# Reviewing an antibody Fv against the iridescent virus GIY-YIG protein 242L

The target is the putative GIY-YIG domain-containing protein 242L of Invertebrate iridescent virus 6: MEEKNGWNIYMVTMKNGNIYTGISNNVLKRFDTHCNGKGAKCLRGKGPLKLSWFSKANYSHGEAASLEYTIKKQTKKVKLQIIKLNVLDVKTFLNGKMK

Starting Fv: VH: EVQLVESGGGLVQPGGSLRLSCAASGFTFSDYIMNWVRQAPGKGLEWVGEIFDLLILYTTHYAESVKGRFTISRDDSKNSLYLQMNSLKTEDTAVYYCARMDYDYLSDGSYAYAFDPWGQGTTVTVSS VL: DIVMTQTPLSLSVTPGQPASISCKSSQSLVNEDGEIYLNWVLQKPGQSPQRLIYEVSILASGVPDRFSGSGSGTDFTLKISRVEAEDVGVYYCMQLLELSTFGQGTKLEIK

Modelled complex:
């Protein structure tokens, strides 16, 4: 499958406060799929879900996958900072944290 | 076709140095985290280290067994990954593989991560 | 480092019979969002390693459905329902939660 630019990174907060990181080329539709129980298995039954943040910056598919992998390994504190500060482009933010 | 080809292996004396290369083709190399994995003769796989893509200025991490002696670098303009090995020990004798951290699309629309592809390997022998 | 321990280290199976390989991690491989970072890798004789199973139980493209994976937390299992000659090789579990580590490998042979 050929993938093009237009991918965003997003965060969904679960009822218990835990944070799921994902990527999508249509975040609002993907979030709706999670809410309907048809998305990621780890989110099923964890509602109510909140779309707490998504990147304003667009990425290629490969960039988004690399960033998702990296963000998933960050602490909850770092993920909360991304949400609170409404980070526009996670590349620069993560670079500052991973030094 | 996505492909990785290692080169630069050979025979080297303990305390010596060697530089391995991994040539990538068929994908946008600059987008991917890359890995080195080695396999000593008759032994299992041992992760050596990783290098992140340009997002974080190529941050690297290493297995404790090689930290301080090995350096991973990349040149995205040449689609190439490198492993500089210094202060080599007989224990470093192995086939060295490069591997891409790839992702696969799951039926629930999420992504899973795995090493794919792996190169064919290049042999390093450290012997007196 | 997360230590991955496989049992058995060697397994000899009559063709058509099942095989089962255990992998235990020194700490949970479940991330805070519930995803489980346990993969299986196969190295056939004379070949480079190849991906086999993602995230405990998801078969890579081209892997026959006689392979299955299961487990949770620290305990994982790879099963082959009916071993065929092409299944010979060394099976590794590996974790991607932290700096990647592999189990010792389980050599599968046909007797």
């Amino acid at each position: 499958m050929e993938e093009k630019n237009g991918w965003n990174i997003y965060m969904v907060t679960m009822k218990n406060g835990n944070i799921y990181t994902g990527i999508s080329n249509n975040v609002l539709k993907r979030f709706d799929t999670h809410c309907n129980g048809k998305g990621a298995k780890c989110l099923r039954g964890k509602g109510p879900l909140k779309l707490s943040w998504f990147s304003k910056a667009n990425y290629s598919h490969g960039e988004a996958a690399s960033l998702e992998y990296t963000i998933k390994k960050q602490t909850k504190k770092v993920k909360l900072q991304i949400i609170k500060l409404n980070v526009l482009d996670v590349k620069t933010f993560l670079n500052g944290k991973m030094k | 076709e996505v492909q990785l080809v290692e080169s630069g292996g050979g025979l080297v004396q303990p305390g010596g140095s060697l530089r391995l290369s991994c040539a990538a083709s068929g994908f946008t190399f600059s987008d991917y985290i890359m890995n080195w994995v080695r396999q000593a003769p008759g032994k299992g796989l041992e992760w050596v280290g990783e290098i992140f893509d340009l997002l974080i200025l190529y941050t690297t991490h290493y297995a404790e067994s090689v930290k301080g002696r090995f350096t991973i670098s990349r040149d995205d303009s040449k689609n190439s990954l490198y492993l500089q090995m210094n202060s080599l020990k007989t224990e470093d004798t192995a086939v060295y593989y490069c591997a891409r951290m790839d992702y696969d699309y799951l039926s629930d629309g999420s992504y899973a991560y795995a090493f794919d592809p792996w190169g064919q390997g290049t042999t390093v022998t450290v012997s007196s | 480092d997360i230590v991955m321990t496989q049992t058995p280290l060697s397994l000899s199976v009559t063709p058509g019979q099942p095989a089962s390989i255990s992998c235990k991690s020194s700490q949970s491989l479940v991330n805070e969002d519930g995803e489980i970072y346990l993969n299986w890798v196969l190295q056939k004789p004379g070949q480079s390693p190849q991906r086999l199973i993602y995230e405990v139980s998801i078969l890579a493209s081209g892997v026959p459905d006689r392979f299955s994976g299961s487990g949770s937390g620290t305990d994982f299992t790879l099963k082959i329902s009916r071993v065929e000659a092409e299944d010979v090789g060394v099976y590794y579990c590996m974790q991607l939660l932290e700096l990647s580590t592999f189990g010792q490998g389980t050599k599968l042979e046909i007797k």

Binder residues carry H: or L: and are numbered sequentially along the heavy or light chain; unprefixed residues are the target's. The site centers on the helix from His61 to Lys73. CDR-H2 also reaches Lys91 to Met98, CDR-H3 extends to Arg30 and Lys41, and the acidic CDR-L1 faces Lys72 and Lys79.

All structures and outcomes are computed, with no lab measurement. Each variant is built on and compared with the template, the best design so far.

## H:Tyr113Asn

Placed in the template, H:Tyr113Asn leaves predicted binding about where it was. This CDR-H3 tyrosine rests against Tyr69 and hydrogen-bonds to Glu68 and the Ala65 backbone, while the shorter asparagine hardly reaches the helix. The contacts do not explain the tolerance. Tyrosine stays.

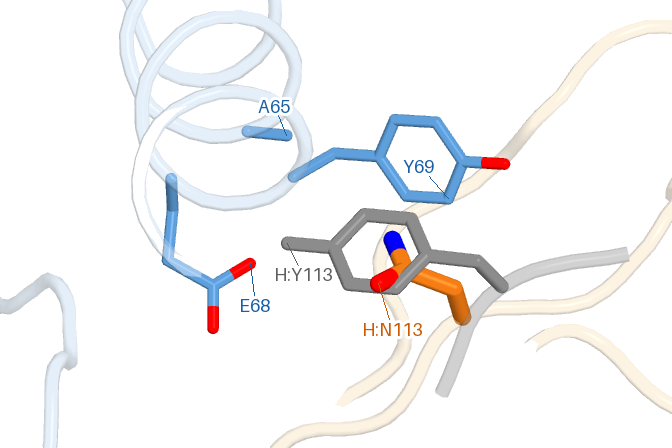
H:Tyr113Asn beside Ala65, Glu68 and Tyr69, with the old side chain gray, the new one orange and target residues blue. Throughout, dashed lines are the polar contacts of just the one model drawn; a bond that most other predictions lack is treated as absent in the text.

## L:Asp33Trp

Next comes L:Asp33Trp, which makes little difference to modelled binding. Tryptophan gives up a salt bridge to Lys72 but spreads over Met14, Ile19, Tyr20 and Cys42. Added nonpolar contact may offset the lost charge pair. The template is unchanged.

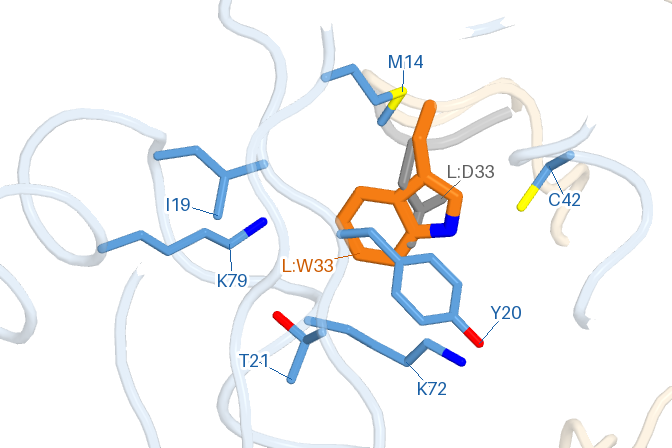
L:Asp33Trp among Met14, Ile19, Tyr20, Cys42 and Lys72.

## H:Leu55Gln and L:Glu35Asp

Relative to the template, this pair is predicted to be neutral. Glutamine keeps leucine's contacts with Leu67 and Lys91, adding hydrogen bonds to Glu63 and, through its backbone, Asn95. The shorter L:Asp35 still pairs with Lys72. Neither mutation is kept.

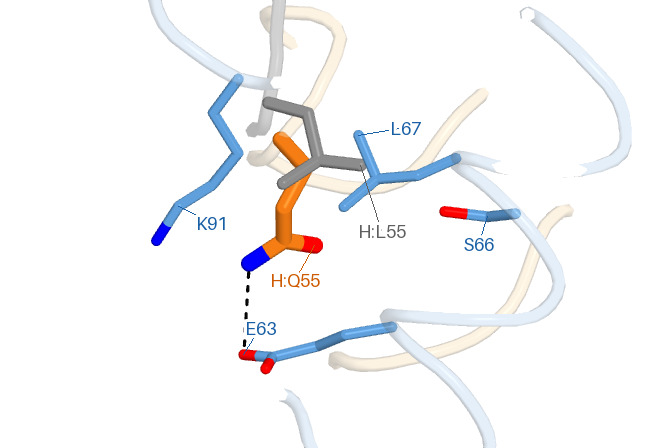
H:Leu55Gln near Glu63, Leu67 and Lys91.

## H:Asp108Pro

H:Asp108Pro shifts predicted binding unfavorably and is dropped. The aspartate touches Ala40 and bonds to the Lys41 backbone, while its own backbone bonds to Arg30. The variant cannot be placed reliably on the target. Proline may restrict the CDR-H3 loop's shape, or the lost charge may matter beside these basic residues.

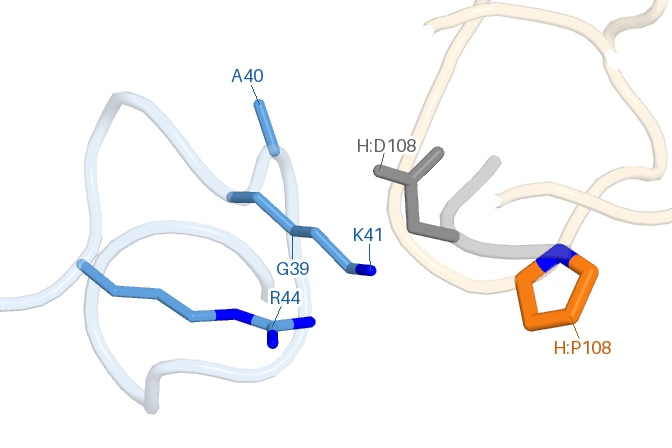
H:Asp108Pro beside Gly39, Ala40, Lys41 and Arg44.

## H:Tyr103Leu and L:Asp33Phe

Consider H:Tyr103Leu with L:Asp33Phe: together they badly hurt modelled binding and are dropped. In the template, H:Tyr103 covers His61, Gly62 and Ala65, and L:Asp33 pairs with Lys72. No dependable pose shows what replaces those contacts. Since L:Asp33Trp is tolerated, suspicion falls on losing the tyrosine, though neither mutation is tested alone.

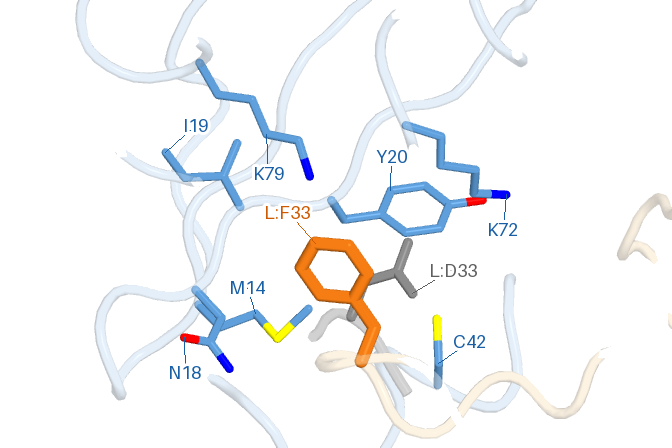
L:Asp33Phe among Met14, Tyr20, Cys42 and Lys72.

## H:Leu55Gly and L:Tyr37Phe

This pair is predicted to be strongly beneficial and becomes the template. Glycine sheds leucine's contacts with Leu67 and Lys91, and its backbone bonds to Asn95. L:Phe37 settles against Lys72, which tyrosine only grazed. Backbone freedom or removal of the hydroxyl could improve the fit, but the two cannot be separated. The Asn95 bond alone seems insufficient, as the neutral H:Gln55 variant also has it.

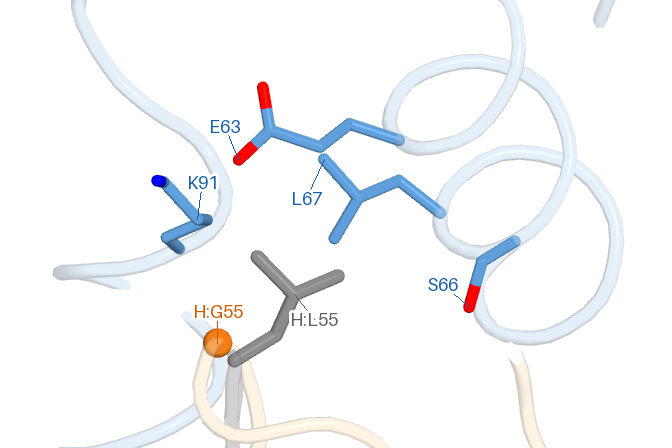
H:Leu55Gly near Glu63, Ser66, Leu67 and Lys91.

## H:Asp53Lys and H:Ala114Phe

Added to the template, these mutations give a large favorable shift in predicted binding, and both are kept. Neither new residue holds a lasting target contact, and the aspartate's bond to Ser66 disappears. Ser66 instead meets H:Phe52 and the H:Asp31 backbone. The benefit may come indirectly from repositioned loops, and neither mutation can take sole credit.

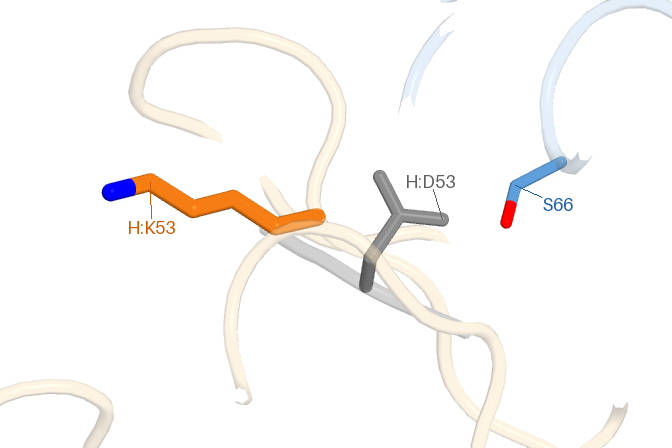
H:Asp53Lys beside Ser66.

## H:Leu57Gly and L:Glu32Asp

Now take H:Leu57Gly with L:Glu32Asp. They hurt computed binding and are dropped. Glycine nearly loses leucine's contact with Asn95. Aspartate retains the Lys79 salt bridge but loses glutamate's contacts with Asn18, Ile19 and Lys76. Reduced reach at either position could be responsible.

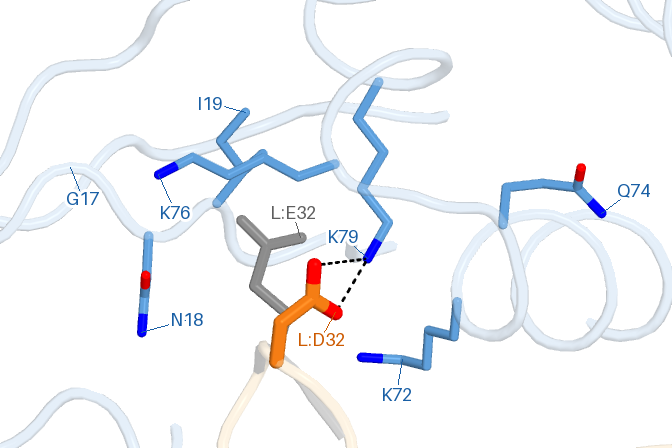
L:Glu32Asp among Asn18, Ile19, Lys76 and Lys79.

## H:Leu54Ser and L:Asn31Tyr

This pair is expected to be detrimental to binding, so the template stands. H:Leu54 lies against Lys91 and Leu94 with its backbone bonded to Asn95, whereas serine disengages. L:Tyr31 preserves the bond to the Lys72 backbone and adds one to Lys79. Lost leucine packing is the likelier cause, although it is not isolated.

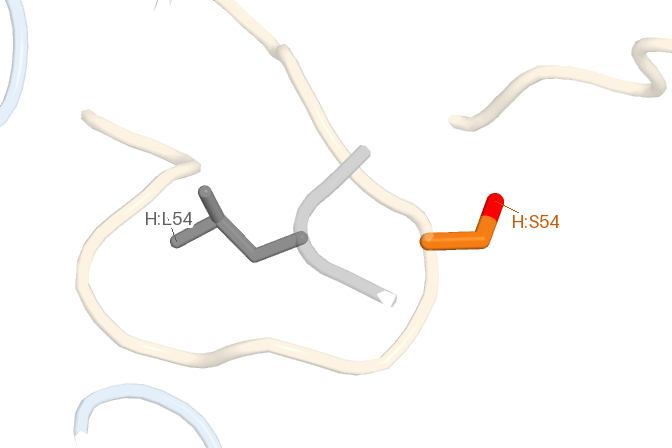
H:Leu54Ser, with the old binder overlaid on the new pose and no target residue near enough to draw.

## H:Gly109Gln and L:Leu97Tyr

In the template, these mutations leave predicted binding essentially unmoved. Glutamine adds hydrogen bonds to Arg30 and the Lys38 backbone, but neighboring H:Asp108 loses its Arg30 and Ala40 contacts, perhaps an even trade. L:Tyr97, like leucine, only brushes Lys73. Neither is kept.

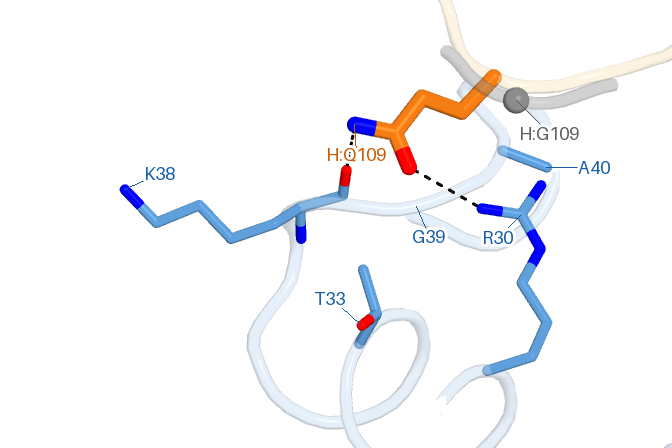
H:Gly109Gln near Arg30, Lys38 and Gly39.

## H:Phe52Tyr and L:Leu99Tyr

Next are H:Phe52Tyr and L:Leu99Tyr, which weaken modelled binding and are dropped. The CDR-H2 ring leaves Ser66 and Leu67 for Thr70, and H:Leu54 loses its backbone bond to Asn95. L:Tyr99 makes only glancing contacts, as leucine did, suggesting that the heavy-chain mutation matters more.

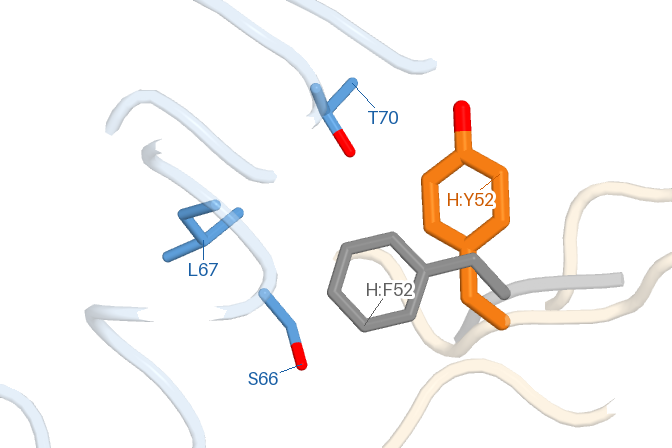
H:Phe52Tyr beside Ser66, Leu67 and Thr70.

## H:Ser107Asp

H:Ser107Asp is predicted to be neutral for binding. Serine has no persistent target contact, while aspartate forms a salt bridge with Lys41. That pairing may barely repay the cost of shedding water, and light-chain contacts with Tyr69 and the Lys72 backbone are lost. Serine stays.

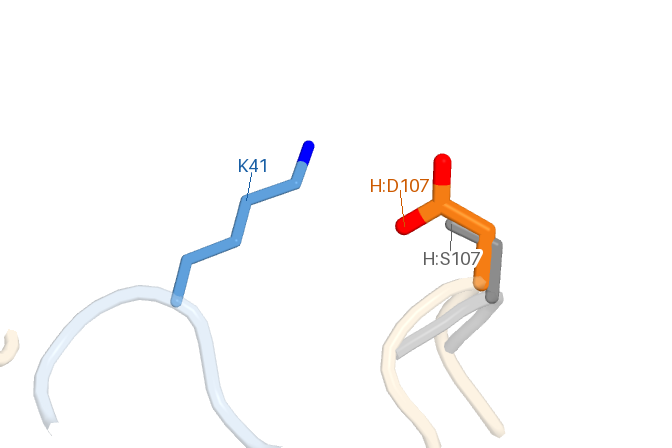
H:Ser107Asp beside Lys41.

## H:Phe52Tyr alone

By itself, H:Phe52Tyr shifts predicted binding sharply for the worse, so phenylalanine stays. The ring again trades Ser66 and Leu67 for Thr70. The only chemical difference is a hydroxyl, which may be hard to accommodate at the ring's tip in this spot.

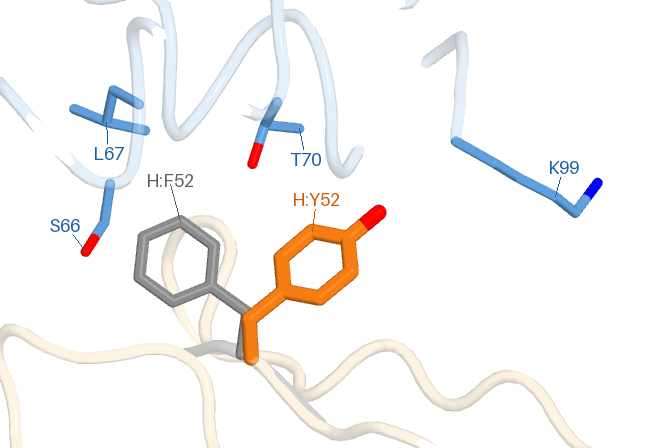
H:Phe52Tyr with Ser66, Leu67, Thr70 and Lys99.

## H:Phe52Trp and H:Tyr111Thr

Consider H:Phe52Trp with H:Tyr111Thr: computed binding hardly changes, and the template stands. Tryptophan also moves from Ser66 and Leu67 to Thr70, but additionally reaches Met98, which may compensate. Threonine exchanges tyrosine's contacts with Ile23 and His61 for a hydrogen bond to Glu68.

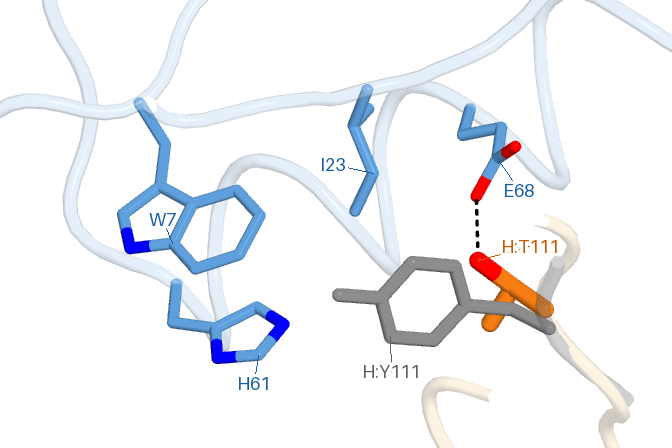
H:Tyr111Thr among Trp7, Ile23, His61 and Glu68.

## H:Tyr111Thr alone

H:Tyr111Thr is predicted to be slightly beneficial and joins the template. Threonine again bonds to Glu68, and H:Tyr105 now meets Trp7 and Ile23, plausibly using space the old ring vacates. Lost backbone bonds from the loop to Arg30 may limit the gain. By comparison, H:Phe52Trp appears to cost little in this background.

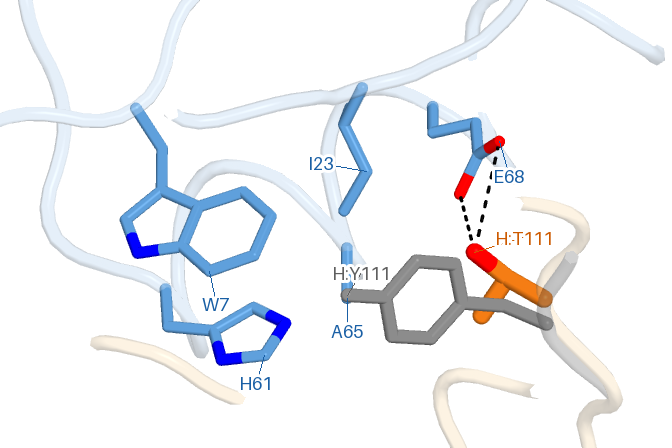
H:Tyr111Thr with Trp7, Ile23, His61, Ala65 and Glu68.

## H:Gly109Asp and L:Glu35Gln

Placed in the template, this pair shifts predicted binding unfavorably and is dropped. Aspartate forms a salt bridge with Arg30, which glycine only skimmed. L:Gln35 loses contact with Cys42 and reduces the Lys72 salt bridge to a hydrogen bond. Earlier neutral variants contain H:Gln109 or the still-acidic L:Asp35, so losing the light-chain charge is a plausible but unproven cause.

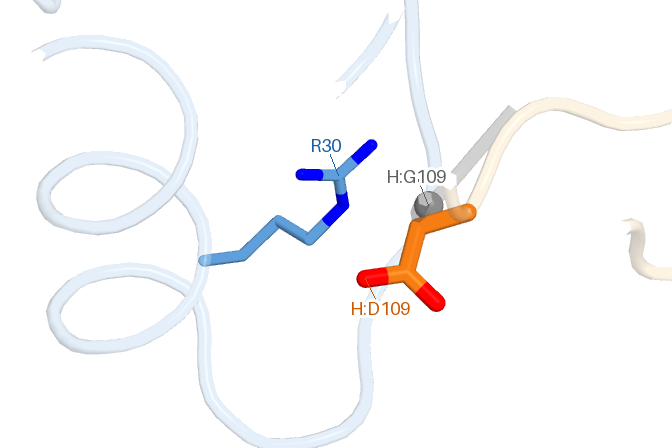
H:Gly109Asp beside Arg30.

## The best design and what the target favors

The best design carries H:Asp53Lys, H:Leu55Gly, H:Tyr111Thr, H:Ala114Phe and L:Tyr37Phe. Its interface is confidently modelled, and its predicted binding ranks far above the start's.

Final Fv: VH: EVQLVESGGGLVQPGGSLRLSCAASGFTFSDYIMNWVRQAPGKGLEWVGEIFKLGILYTTHYAESVKGRFTISRDDSKNSLYLQMNSLKTEDTAVYYCARMDYDYLSDGSTAYFFDPWGQGTTVTVSS VL: DIVMTQTPLSLSVTPGQPASISCKSSQSLVNEDGEIFLNWVLQKPGQSPQRLIYEVSILASGVPDRFSGSGSGTDFTLKISRVEAEDVGVYYCMQLLELSTFGQGTKLEIK

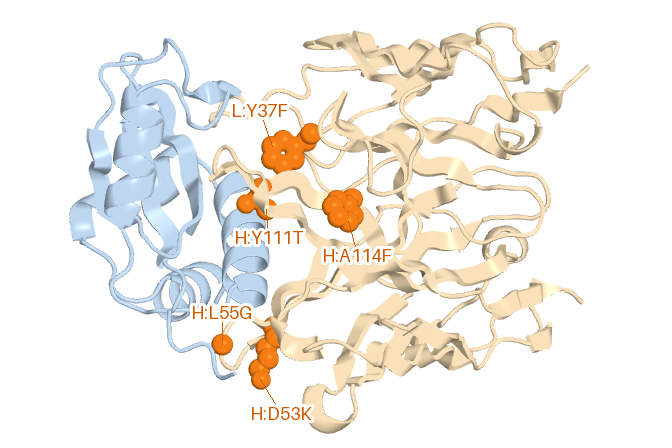
The final complex, with the target pale blue, the binder pale orange and side chains that differ from the start as orange spheres.

The predictions favor aromatic and nonpolar cover along the central helix: H:Phe52 on Ser66 and Leu67, H:Tyr103 on His61, Gly62 and Ala65, and H:Ile33, H:Met101 and L:Phe37 around Tyr69. On one flank, H:Leu54 and H:Leu57 supply aliphatic contact near Leu94 and Asn95. On the other, small, polar H:Thr111 is mildly preferred, with H:Tyr105 against Trp7 and Ile23. Lys72 and Lys79 appear to suit an acidic CDR-L1, particularly L:Glu32 and L:Glu35.

The large predicted gains come in pairs that are best kept together: H:Gly55 with L:Phe37, and H:Lys53 with H:Phe114. The predictions argue directly against H:Phe52Tyr and H:Asp108Pro. With less certainty, since the evidence comes from pairs, they disfavor shrinking H:Tyr103, H:Leu54, H:Leu57 or L:Glu32, or neutralizing L:Glu35. Variants that add side-chain bonds to Arg30 or Lys41 show no predicted gain.